The target was a bacterial four helix bundle protein.

Target sequence: MKEQKFRKLDVWNKAMDFVEEVYEVTNKFPPKEMYGLTSQLRRSAISIAMNIAEGSGSGSDAEFNRFLNISLRSSYEVMCGIELARRLEYCNESQVDNLLKKCDELSAMISGLKKKLKADS

Starting nanobody, numbered sequentially along its chain: QVQLVETGGGLVQPGGSLRLSCTASGFTGSFLLEYWVRQAPGKGLEWLSGIEQDGDLISYARSVKGRFTISRDNAKNTLYLQMNSLQPDDTAVYFCVKVQRDSSGGKITEYWGQGTQVTVSS

Here is the predicted structure of the unmutated complex.
């Protein structure tokens, strides 16, 4: 099947894989975080993917760039939440390092896409 | 008020099939992302599958890929999950979740159904 606007963007697929991993890790968090840190991390991870998809369907590079900025901020929120989870001892160092590495890779892909969009203006 | 209702759960034998439905009411637009999660007894939530607003991208968790199919009927405001080759460890409460951008433009709102029980047992 042919891909459309953002489907050529490997970044959306990586963002959705990341959502799955965030669900797996946050399942280990205490139940008291269900409406706190767990919910915030899951929503922020979903926001990364959702803003990539919405931006790619926007019809202009400038608008797409705006949505990619929102995705980047969401990735930063995830990094901050993962760091808090480490300090609260909800995750061990290996889990933190893995999630932060994947979030960094995803952020770098988003930034690279933003650079390509600006180069064409 | 937006309300989501899941139907189609029930008891099925191993190897069987079920089709879950999730119908939205109180909303006439479209959702940016729609997805299914499940919660097995005593376990946390497991992400299963999602479909984006245009229907062009569909994602599946590794545990269900090849057995489950997500689809949507926009005319009926209904999201579907076709579940084939069900096994006992698929026993769970299944929730649909639909995501909309907040009217303020900066945040997302997730709407959750009440869940439907699926039990796979001989």
């Amino acid at each position: 099947m042919k891909e459309q606007k953002f489907r050529k963007l490997d970044v959306w697929n990586k963002a959705m894989d990341f959502v799955e991993e965030v669900y797996e890790v946050t399942n280990k968090f205490p139940p008291k975080e269900m409406y706190g840190l767990t919910s915030q991390l899951r929503r922020s991870a979903i926001s990364i993917a959702m803003n990539i998809a919405e931006g790619s369907g926007s019809g202009s590079d400038a608008e797409f760039n705006r949505f990619l900025n929102i995705s980047l901020r969401s990735s930063y929120e995830v990094m901050c939440g993962i760091e808090l989870a480490r300090r609260l001892e909800y995750c061990n160092e290996s889990q933190v390092d893995n999630l932060l590495k994947k979030c960094d890779e995803l952020s770098a892909m988003i930034s690279g896409l933003k650079k390509k969009l600006k180069a064409d203006s | 008020q937006v309300q989501l209702v899941e139907t189609g759960g029930g008891l099925v034998q191993p190897g069987g099939s079920l089709r879950l439905s999730c119908t939205a009411s109180g909303f006439t637009g479209s959702f940016l992302l729609e997805y299914w999660v499940r919660q097995a007894p005593g376990k946390g939530l497991e992400w299963l599958s999602g479909i984006e607003q245009d229907g062009d991208l569909i994602s599946y968790a590794r545990s269900v890929k090849g057995r489950f199919t997500i689809s949507r009927d926009n005319a009926k405001n209904t999201l579907y999950l076709q579940m084939n080759s069900l096994q006992p460890d698929d026993t769970a409460v299944y929730f649909c979740v639909k995501v909309q951008r907040d009217s303020s433009g900066g945040k997302i709102t997730e709407y959750w159904g009440q869940g439907t029980q699926v039990t796979v047992s001989s």

All structures and all gains or losses in binding were computed, and none was checked by experiment.

The first mutant, p.Leu32Met + p.Gly106Asp, scored far above the starting nanobody. In CDR1, Met32 lay against target Met50 and Glu54, as leucine had. In CDR3, Asp106 grazed target Ile70 where glycine had made no lasting contact, and binder Ile108 gained packing on target Ile46. A more flexible side chain at 32 or a less flexible loop at 106 may have helped, but the effects were not separated. This mutant became the working design.

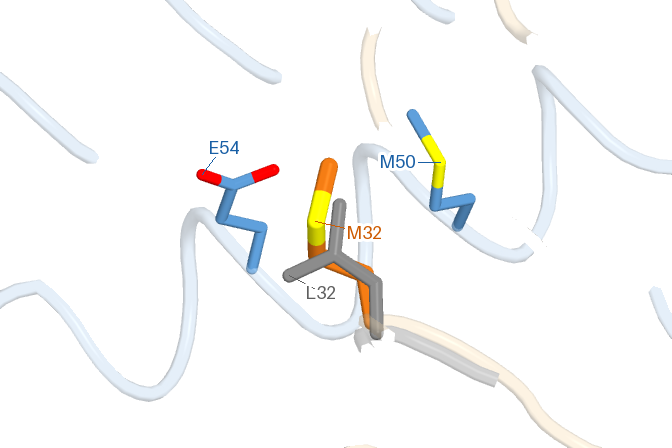
The p.Leu32Met edit beside target Met50 and Glu54, with the old side chain gray, the new one orange and target residues blue. The close-ups each come from a single predicted structure, whose polar contacts are dashed; the text counts only contacts that most of the models share.

With p.Met32His + p.Asp106Ile, the nanobody came out far behind the working design in the prediction. Met32 had rested on target Met50 and Glu54, and Asp106 had brushed target Ile70, but the mutant could not be placed reliably on the target. Neither edit could be singled out as the cause, and both were dropped.

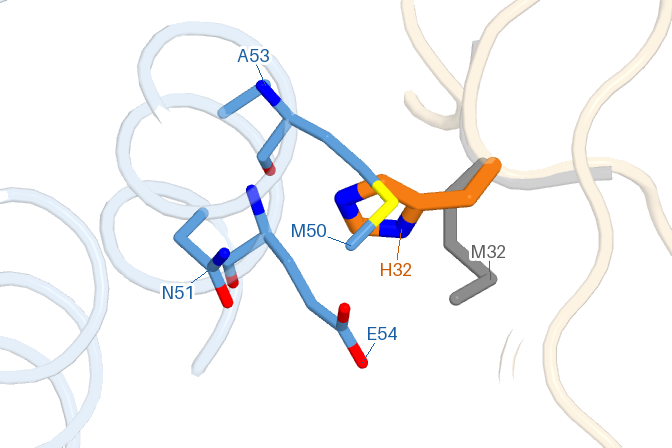
The p.Met32His edit overlaid on the earlier pose, with target Met50, Asn51, Ala53 and Glu54.

The single edit p.Met32Tyr scored far below the working design. A rigid aromatic ring replaced the flexible chain that had covered target Met50 and Glu54. No dependable binding arrangement emerged, so contacts could not explain the loss, and Met32 stayed.

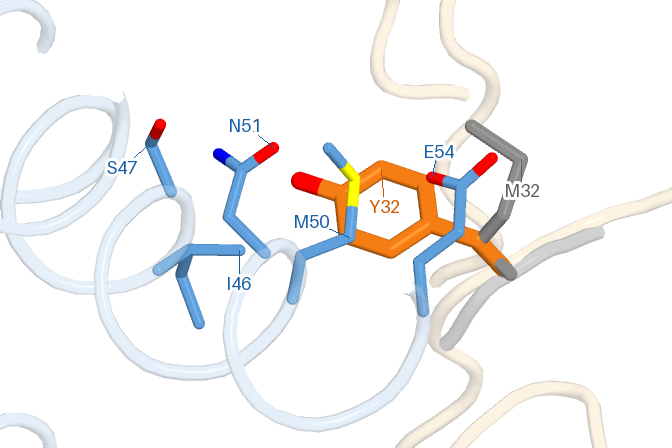
The p.Met32Tyr edit overlaid on the earlier pose, near target Ile46, Met50 and Glu54.

In CDR3, p.Ile108Leu came out behind in the prediction. Isoleucine had packed against target Arg43, Ile46 and Met50, whereas leucine kept Met50 and exchanged the others for Ser47. Because the two side chains are alike in size and hydrophobicity, the position of the branch probably mattered for fitting along this helix.

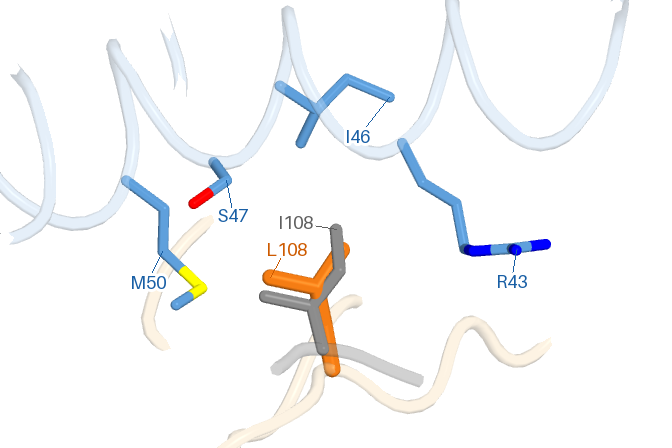
The p.Ile108Leu edit with target Arg43, Ile46, Ser47 and Met50.

At the same position, p.Ile108Tyr scored below the working design. Tyrosine lay against target Arg43, Ser47 and Met50 and formed backbone-mediated hydrogen bonding with Arg43, but like leucine it lost Ile46. The added polar interactions apparently did not compensate for isoleucine's nonpolar fit, and Ile108 was retained.

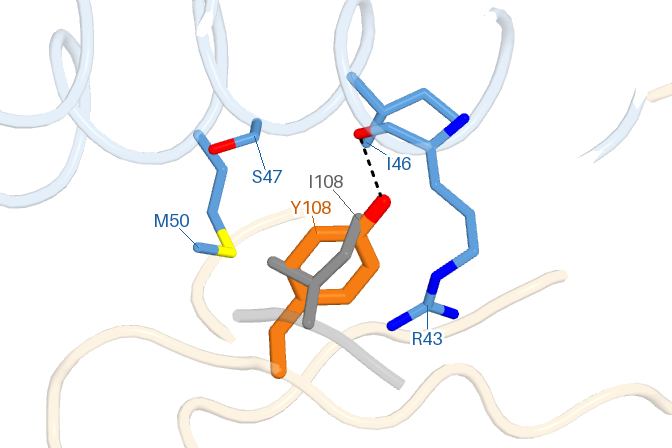
The p.Ile108Tyr edit with target Arg43, Ile46, Ser47 and Met50.

The prediction put p.Gly105Asp behind the working design. Neither residue at this CDR3 position touched the target consistently, yet binder Ile108 lost its packing on target Ile46. The effect was plausibly indirect, with the loop shifting on losing a flexible glycine or gaining a negative charge beside its own Asp106.

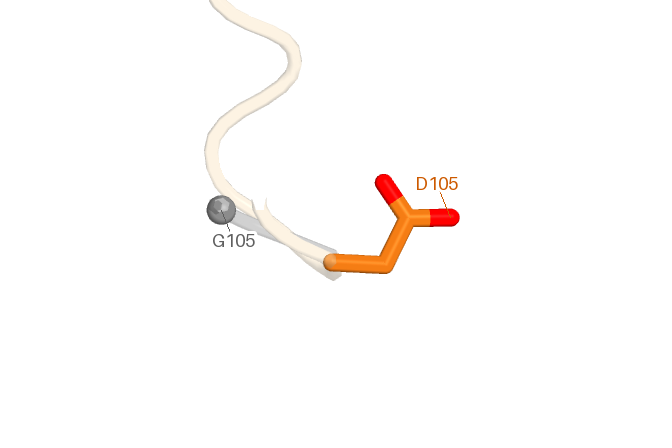
The p.Gly105Asp edit, with no target residue near enough to be drawn.

The mutant p.Ser59Lys + p.Glu110Ser came out far behind in the prediction. Ser59 in CDR2 had sat against target Met16, and Glu110 in CDR3 had lightly touched target Arg43 and Ile46. The mutant's placement was uncertain. A long, charged chain beside target Met16 or the removal of an acid near target Arg43 could each have been costly.

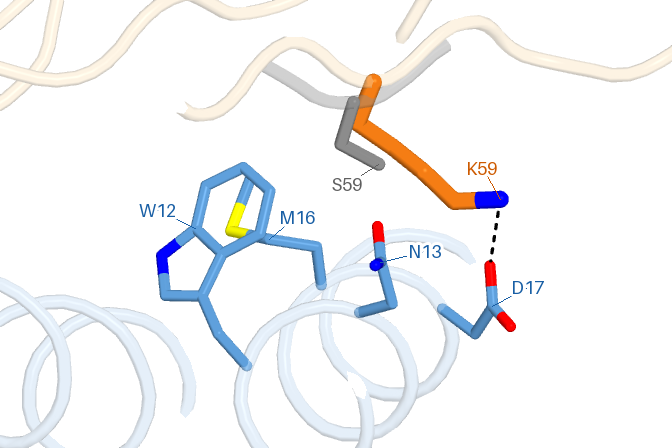
The p.Ser59Lys edit with target Trp12, Asn13, Met16 and Asp17.

Introducing p.Ile108Lys gave a mutant that scored far below the working design. No trustworthy complex was obtained, leaving its contacts unknown. Lysine would have brought a positive charge to where isoleucine met target Ile46, Met50 and the already positive Arg43, a likely mismatch with both the nonpolar surface and the nearby charge.

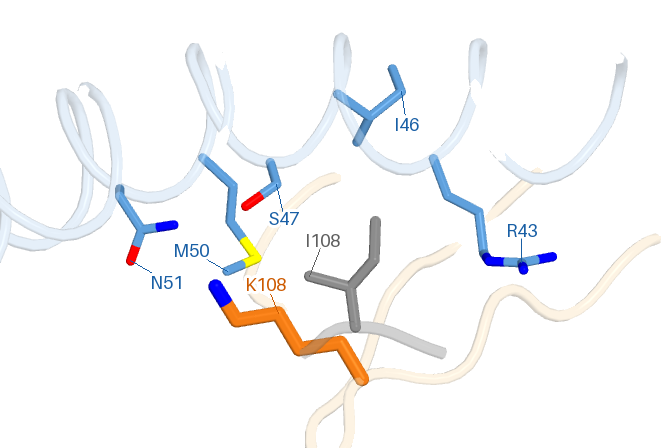
The p.Ile108Lys edit overlaid on the earlier pose, near target Arg43, Ile46 and Met50.

In CDR2, p.Gly50Gln came out far behind in the prediction. Binder Gly50 had no persistent target contact, and the mutant had no well-defined position on the target, so contacts offered no explanation. One possibility was that a glutamine side chain crowded neighboring binder residues that did form the interface.

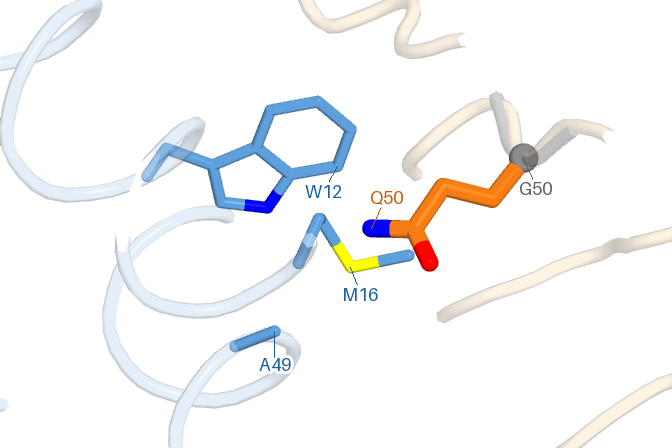
The p.Gly50Gln edit overlaid on the earlier pose, with target Trp12, Met16 and Ala49.

The CDR2 edit p.Leu57Val scored far below the working design. Leucine had covered a nonpolar patch formed by target Leu9, Trp12 and Ala53, and the valine mutant could not be modelled there with confidence. Valine is also hydrophobic but shorter, which suggested that this position needed reach as well as nonpolar character.

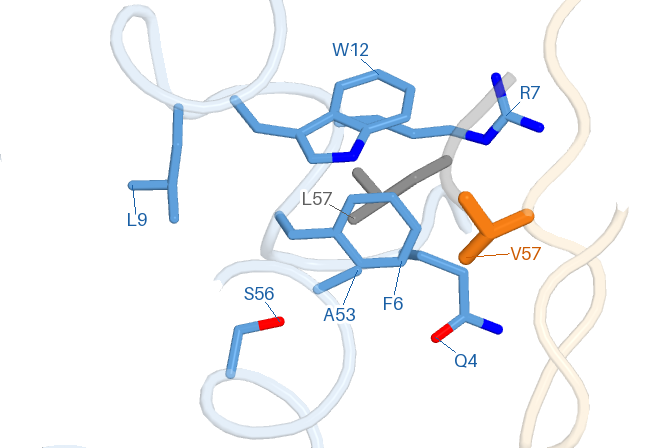
The p.Leu57Val edit among target residues including Phe6, Leu9, Trp12 and Ala53.

Together, p.Tyr35His + p.Glu110Lys came out far behind in the prediction. Tyr35 in CDR1 had hydrogen-bonded to target Tyr23 and leaned on Ile46, while binder Glu110 had skimmed target Arg43 and Ile46. The mutant's contacts could not be determined. Histidine may have been too short to keep the hydrogen bond, or lysine may have repelled target Arg43.

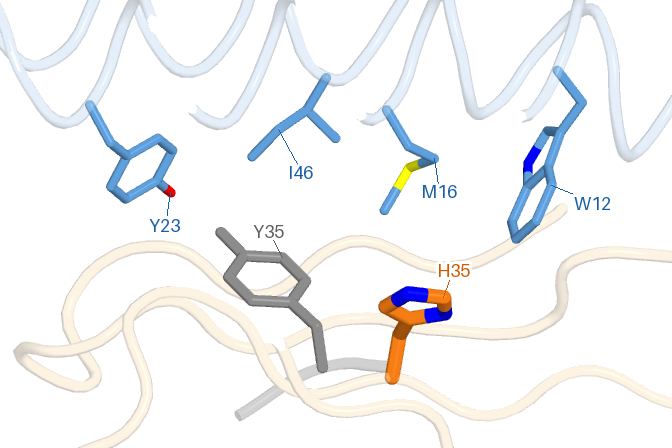
The p.Tyr35His edit with target Trp12, Met16, Tyr23 and Ile46.

The pair p.Leu57Lys + p.Gly105Ala scored far below the working design and yielded no reliable complex. Lysine put a charge where leucine had met target Leu9, Trp12 and Ala53, and alanine replaced a CDR3 glycine that lacked stable target contact. Earlier single edits had shown both positions to be sensitive, so either could have contributed.

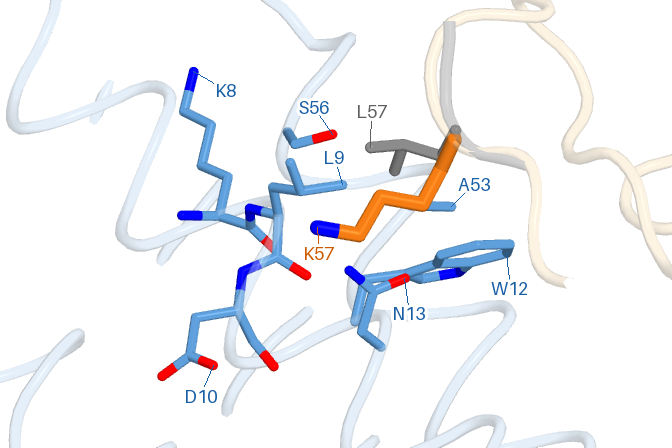
The p.Leu57Lys edit overlaid on the earlier pose, near target Leu9, Trp12 and Ala53.

The CDR2 edit p.Ile58Thr came out ahead in the prediction. Threonine, like isoleucine, made only glancing contact with target Trp12 and Asn13. Elsewhere, binder Leu33 gained packing on target Met16 and Met50, binder Arg101 reached target Met50, and binder Leu57 lost target Ala53. A smaller, polar residue at this edge may have let the loops settle differently. Thr58 was carried into the working design.

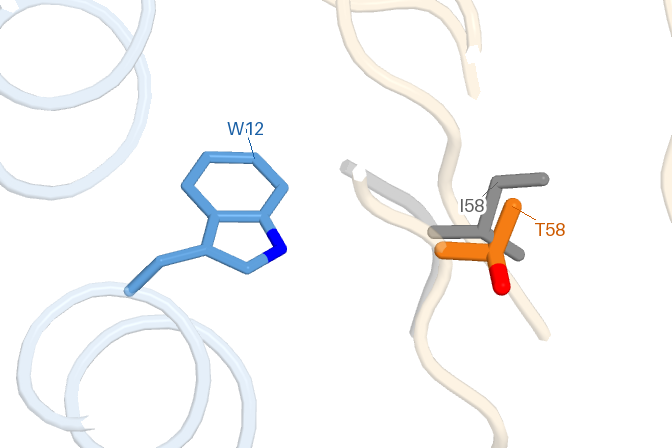
The p.Ile58Thr edit beside target Trp12.

Also in CDR2, p.Glu52Asn scored above the updated working design. Glutamate had pressed against target Trp12, whereas asparagine only brushed Trp12 and Ala53, and binder Leu33 lost target Met16. Added packing therefore did not explain the gain, which may instead have come from removing a charge beside a nonpolar patch. Asn52 joined the working design.

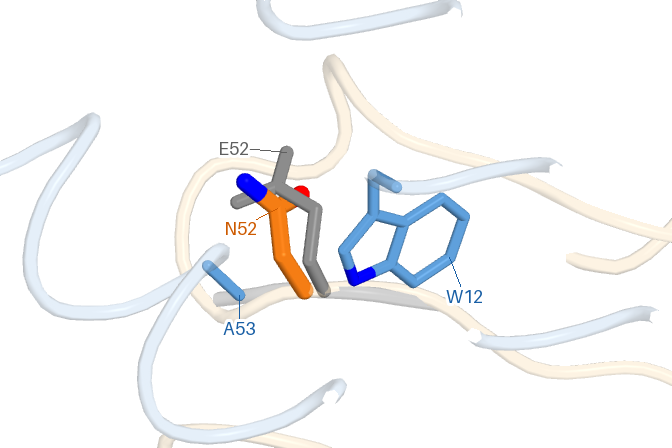
The p.Glu52Asn edit with target Trp12 and Ala53.

Repeated on this background, p.Met32Tyr scored about level with the working design. Tyrosine lay on target Met50 and Glu54, just as methionine did. Its earlier large penalty thus seemed to depend on the surrounding sequence, since the ring was accommodated with Thr58 and Asn52 present. Met32 was kept.

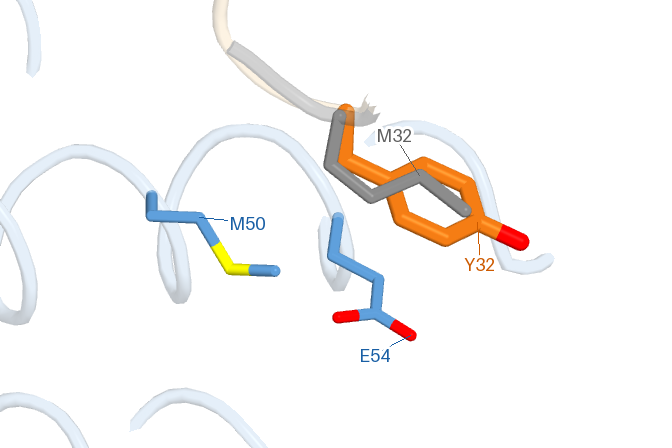
The p.Met32Tyr edit with target Met50 and Glu54.

In CDR3, p.Lys107Gly came out roughly even in the prediction. Neither lysine nor glycine engaged the target in a sustained way, suggesting that this side chain and its charge contributed little. The edit was not carried forward.

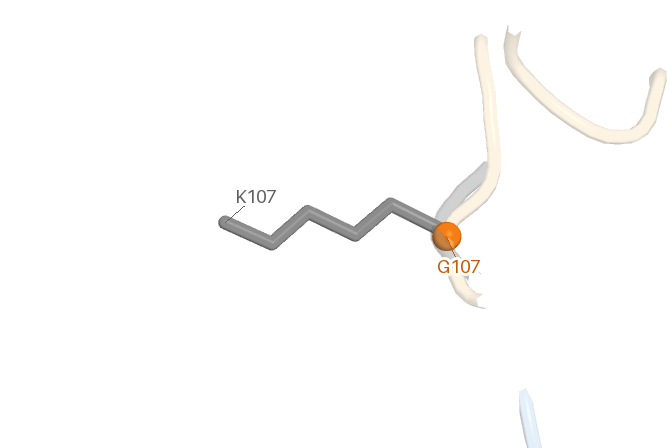
The p.Lys107Gly edit, with no target residue within drawing range.

The mutant p.Ser59Met + p.Arg101His scored far below the working design. In CDR3, Arg101 had packed on target Met50 and Phe67, hydrogen-bonded to Asn51 and formed a salt bridge with Glu54. The shorter, largely neutral histidine managed only Met50 packing and a hydrogen bond to Glu54. Binder Met59 kept serine's contact with target Met16 but traded Trp12 for Asp17, and framework Ala61 and Arg62 lost their hold on target Glu20. Both regions were disturbed, so the loss could not be assigned to one edit.

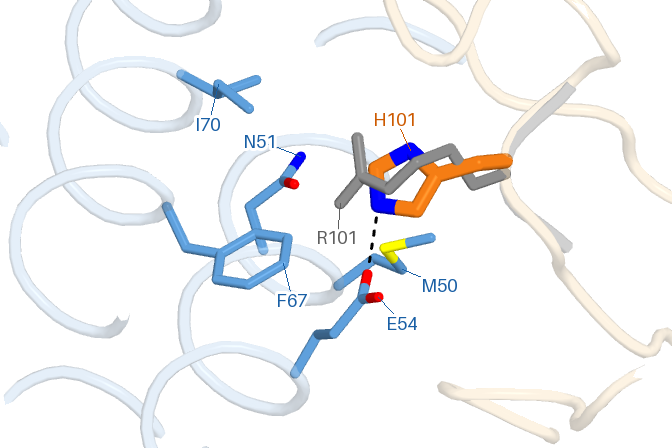
The p.Arg101His edit with target Met50, Asn51, Glu54, Phe67 and Ile70.

On its own, p.Met32His approximately tied with the working design. Histidine preserved the packing on target Met50 and Glu54 and added a hydrogen bond to Glu54. Binder Leu33 regained target Met16, while binder Arg101 lost target Met50. These changes may have offset one another, and Met32 remained.

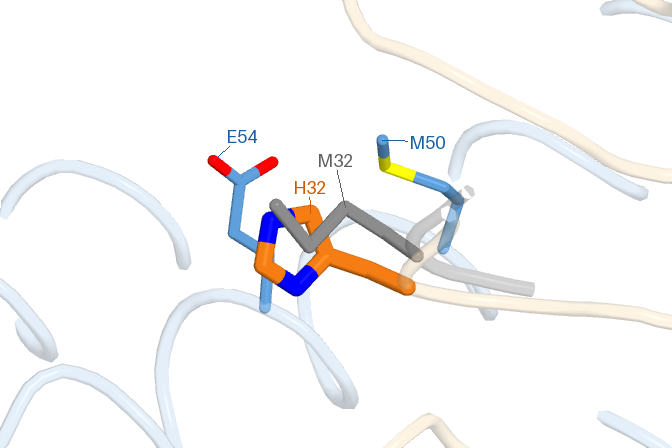
The p.Met32His edit with target Met50 and Glu54.

The best design overall carried p.Leu32Met + p.Glu52Asn + p.Ile58Thr + p.Gly106Asp. It scored far above the starting nanobody, and its interface was predicted with confidence.

Final sequence: QVQLVETGGGLVQPGGSLRLSCTASGFTGSFMLEYWVRQAPGKGLEWLSGINQDGDLTSYARSVKGRFTISRDNAKNTLYLQMNSLQPDDTAVYFCVKVQRDSSGDKITEYWGQGTQVTVSS

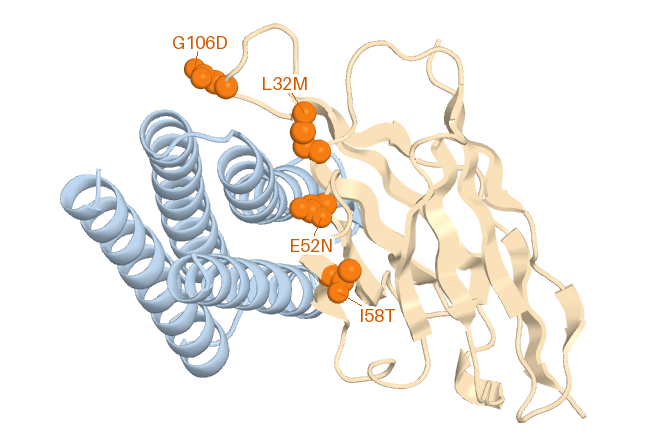
The whole final complex, with the target pale blue, the binder pale orange and side chains that differ from the start as orange spheres.

The predictions favored a binder that covered the nonpolar face of the target's helices and made polar contacts around it. Binder Met32, Leu33, Val99 and Ile108 gathered on target Met50, Leu57 covered target Leu9 and Trp12, and Ser59 met target Trp12 and Met16. Framework Val37, Leu45 and Trp47 packed on target Tyr23, to which binder Tyr35 hydrogen-bonded. Salt bridges linked binder Arg62 to target Glu20 and Glu24, binder Arg101 to target Glu54, and binder Asp106 to target Arg73.

On the binder, the preferred side chains were a branched nonpolar isoleucine at 108 that reached target Ile46, a full-length leucine at 57, and small, neutral polar residues at 52 and 58, with glycine kept at 50 and 105. Position 32 accepted methionine, tyrosine or histidine once Asn52 and Thr58 were in place. Support for Tyr35, Ser59, Arg101, Asp106 and Glu110 was less direct, since each was changed only alongside another edit. The predictions argued against shortening Leu57, placing charges on the nonpolar patches, and giving up the fit of Ile108 for extra hydrogen bonds.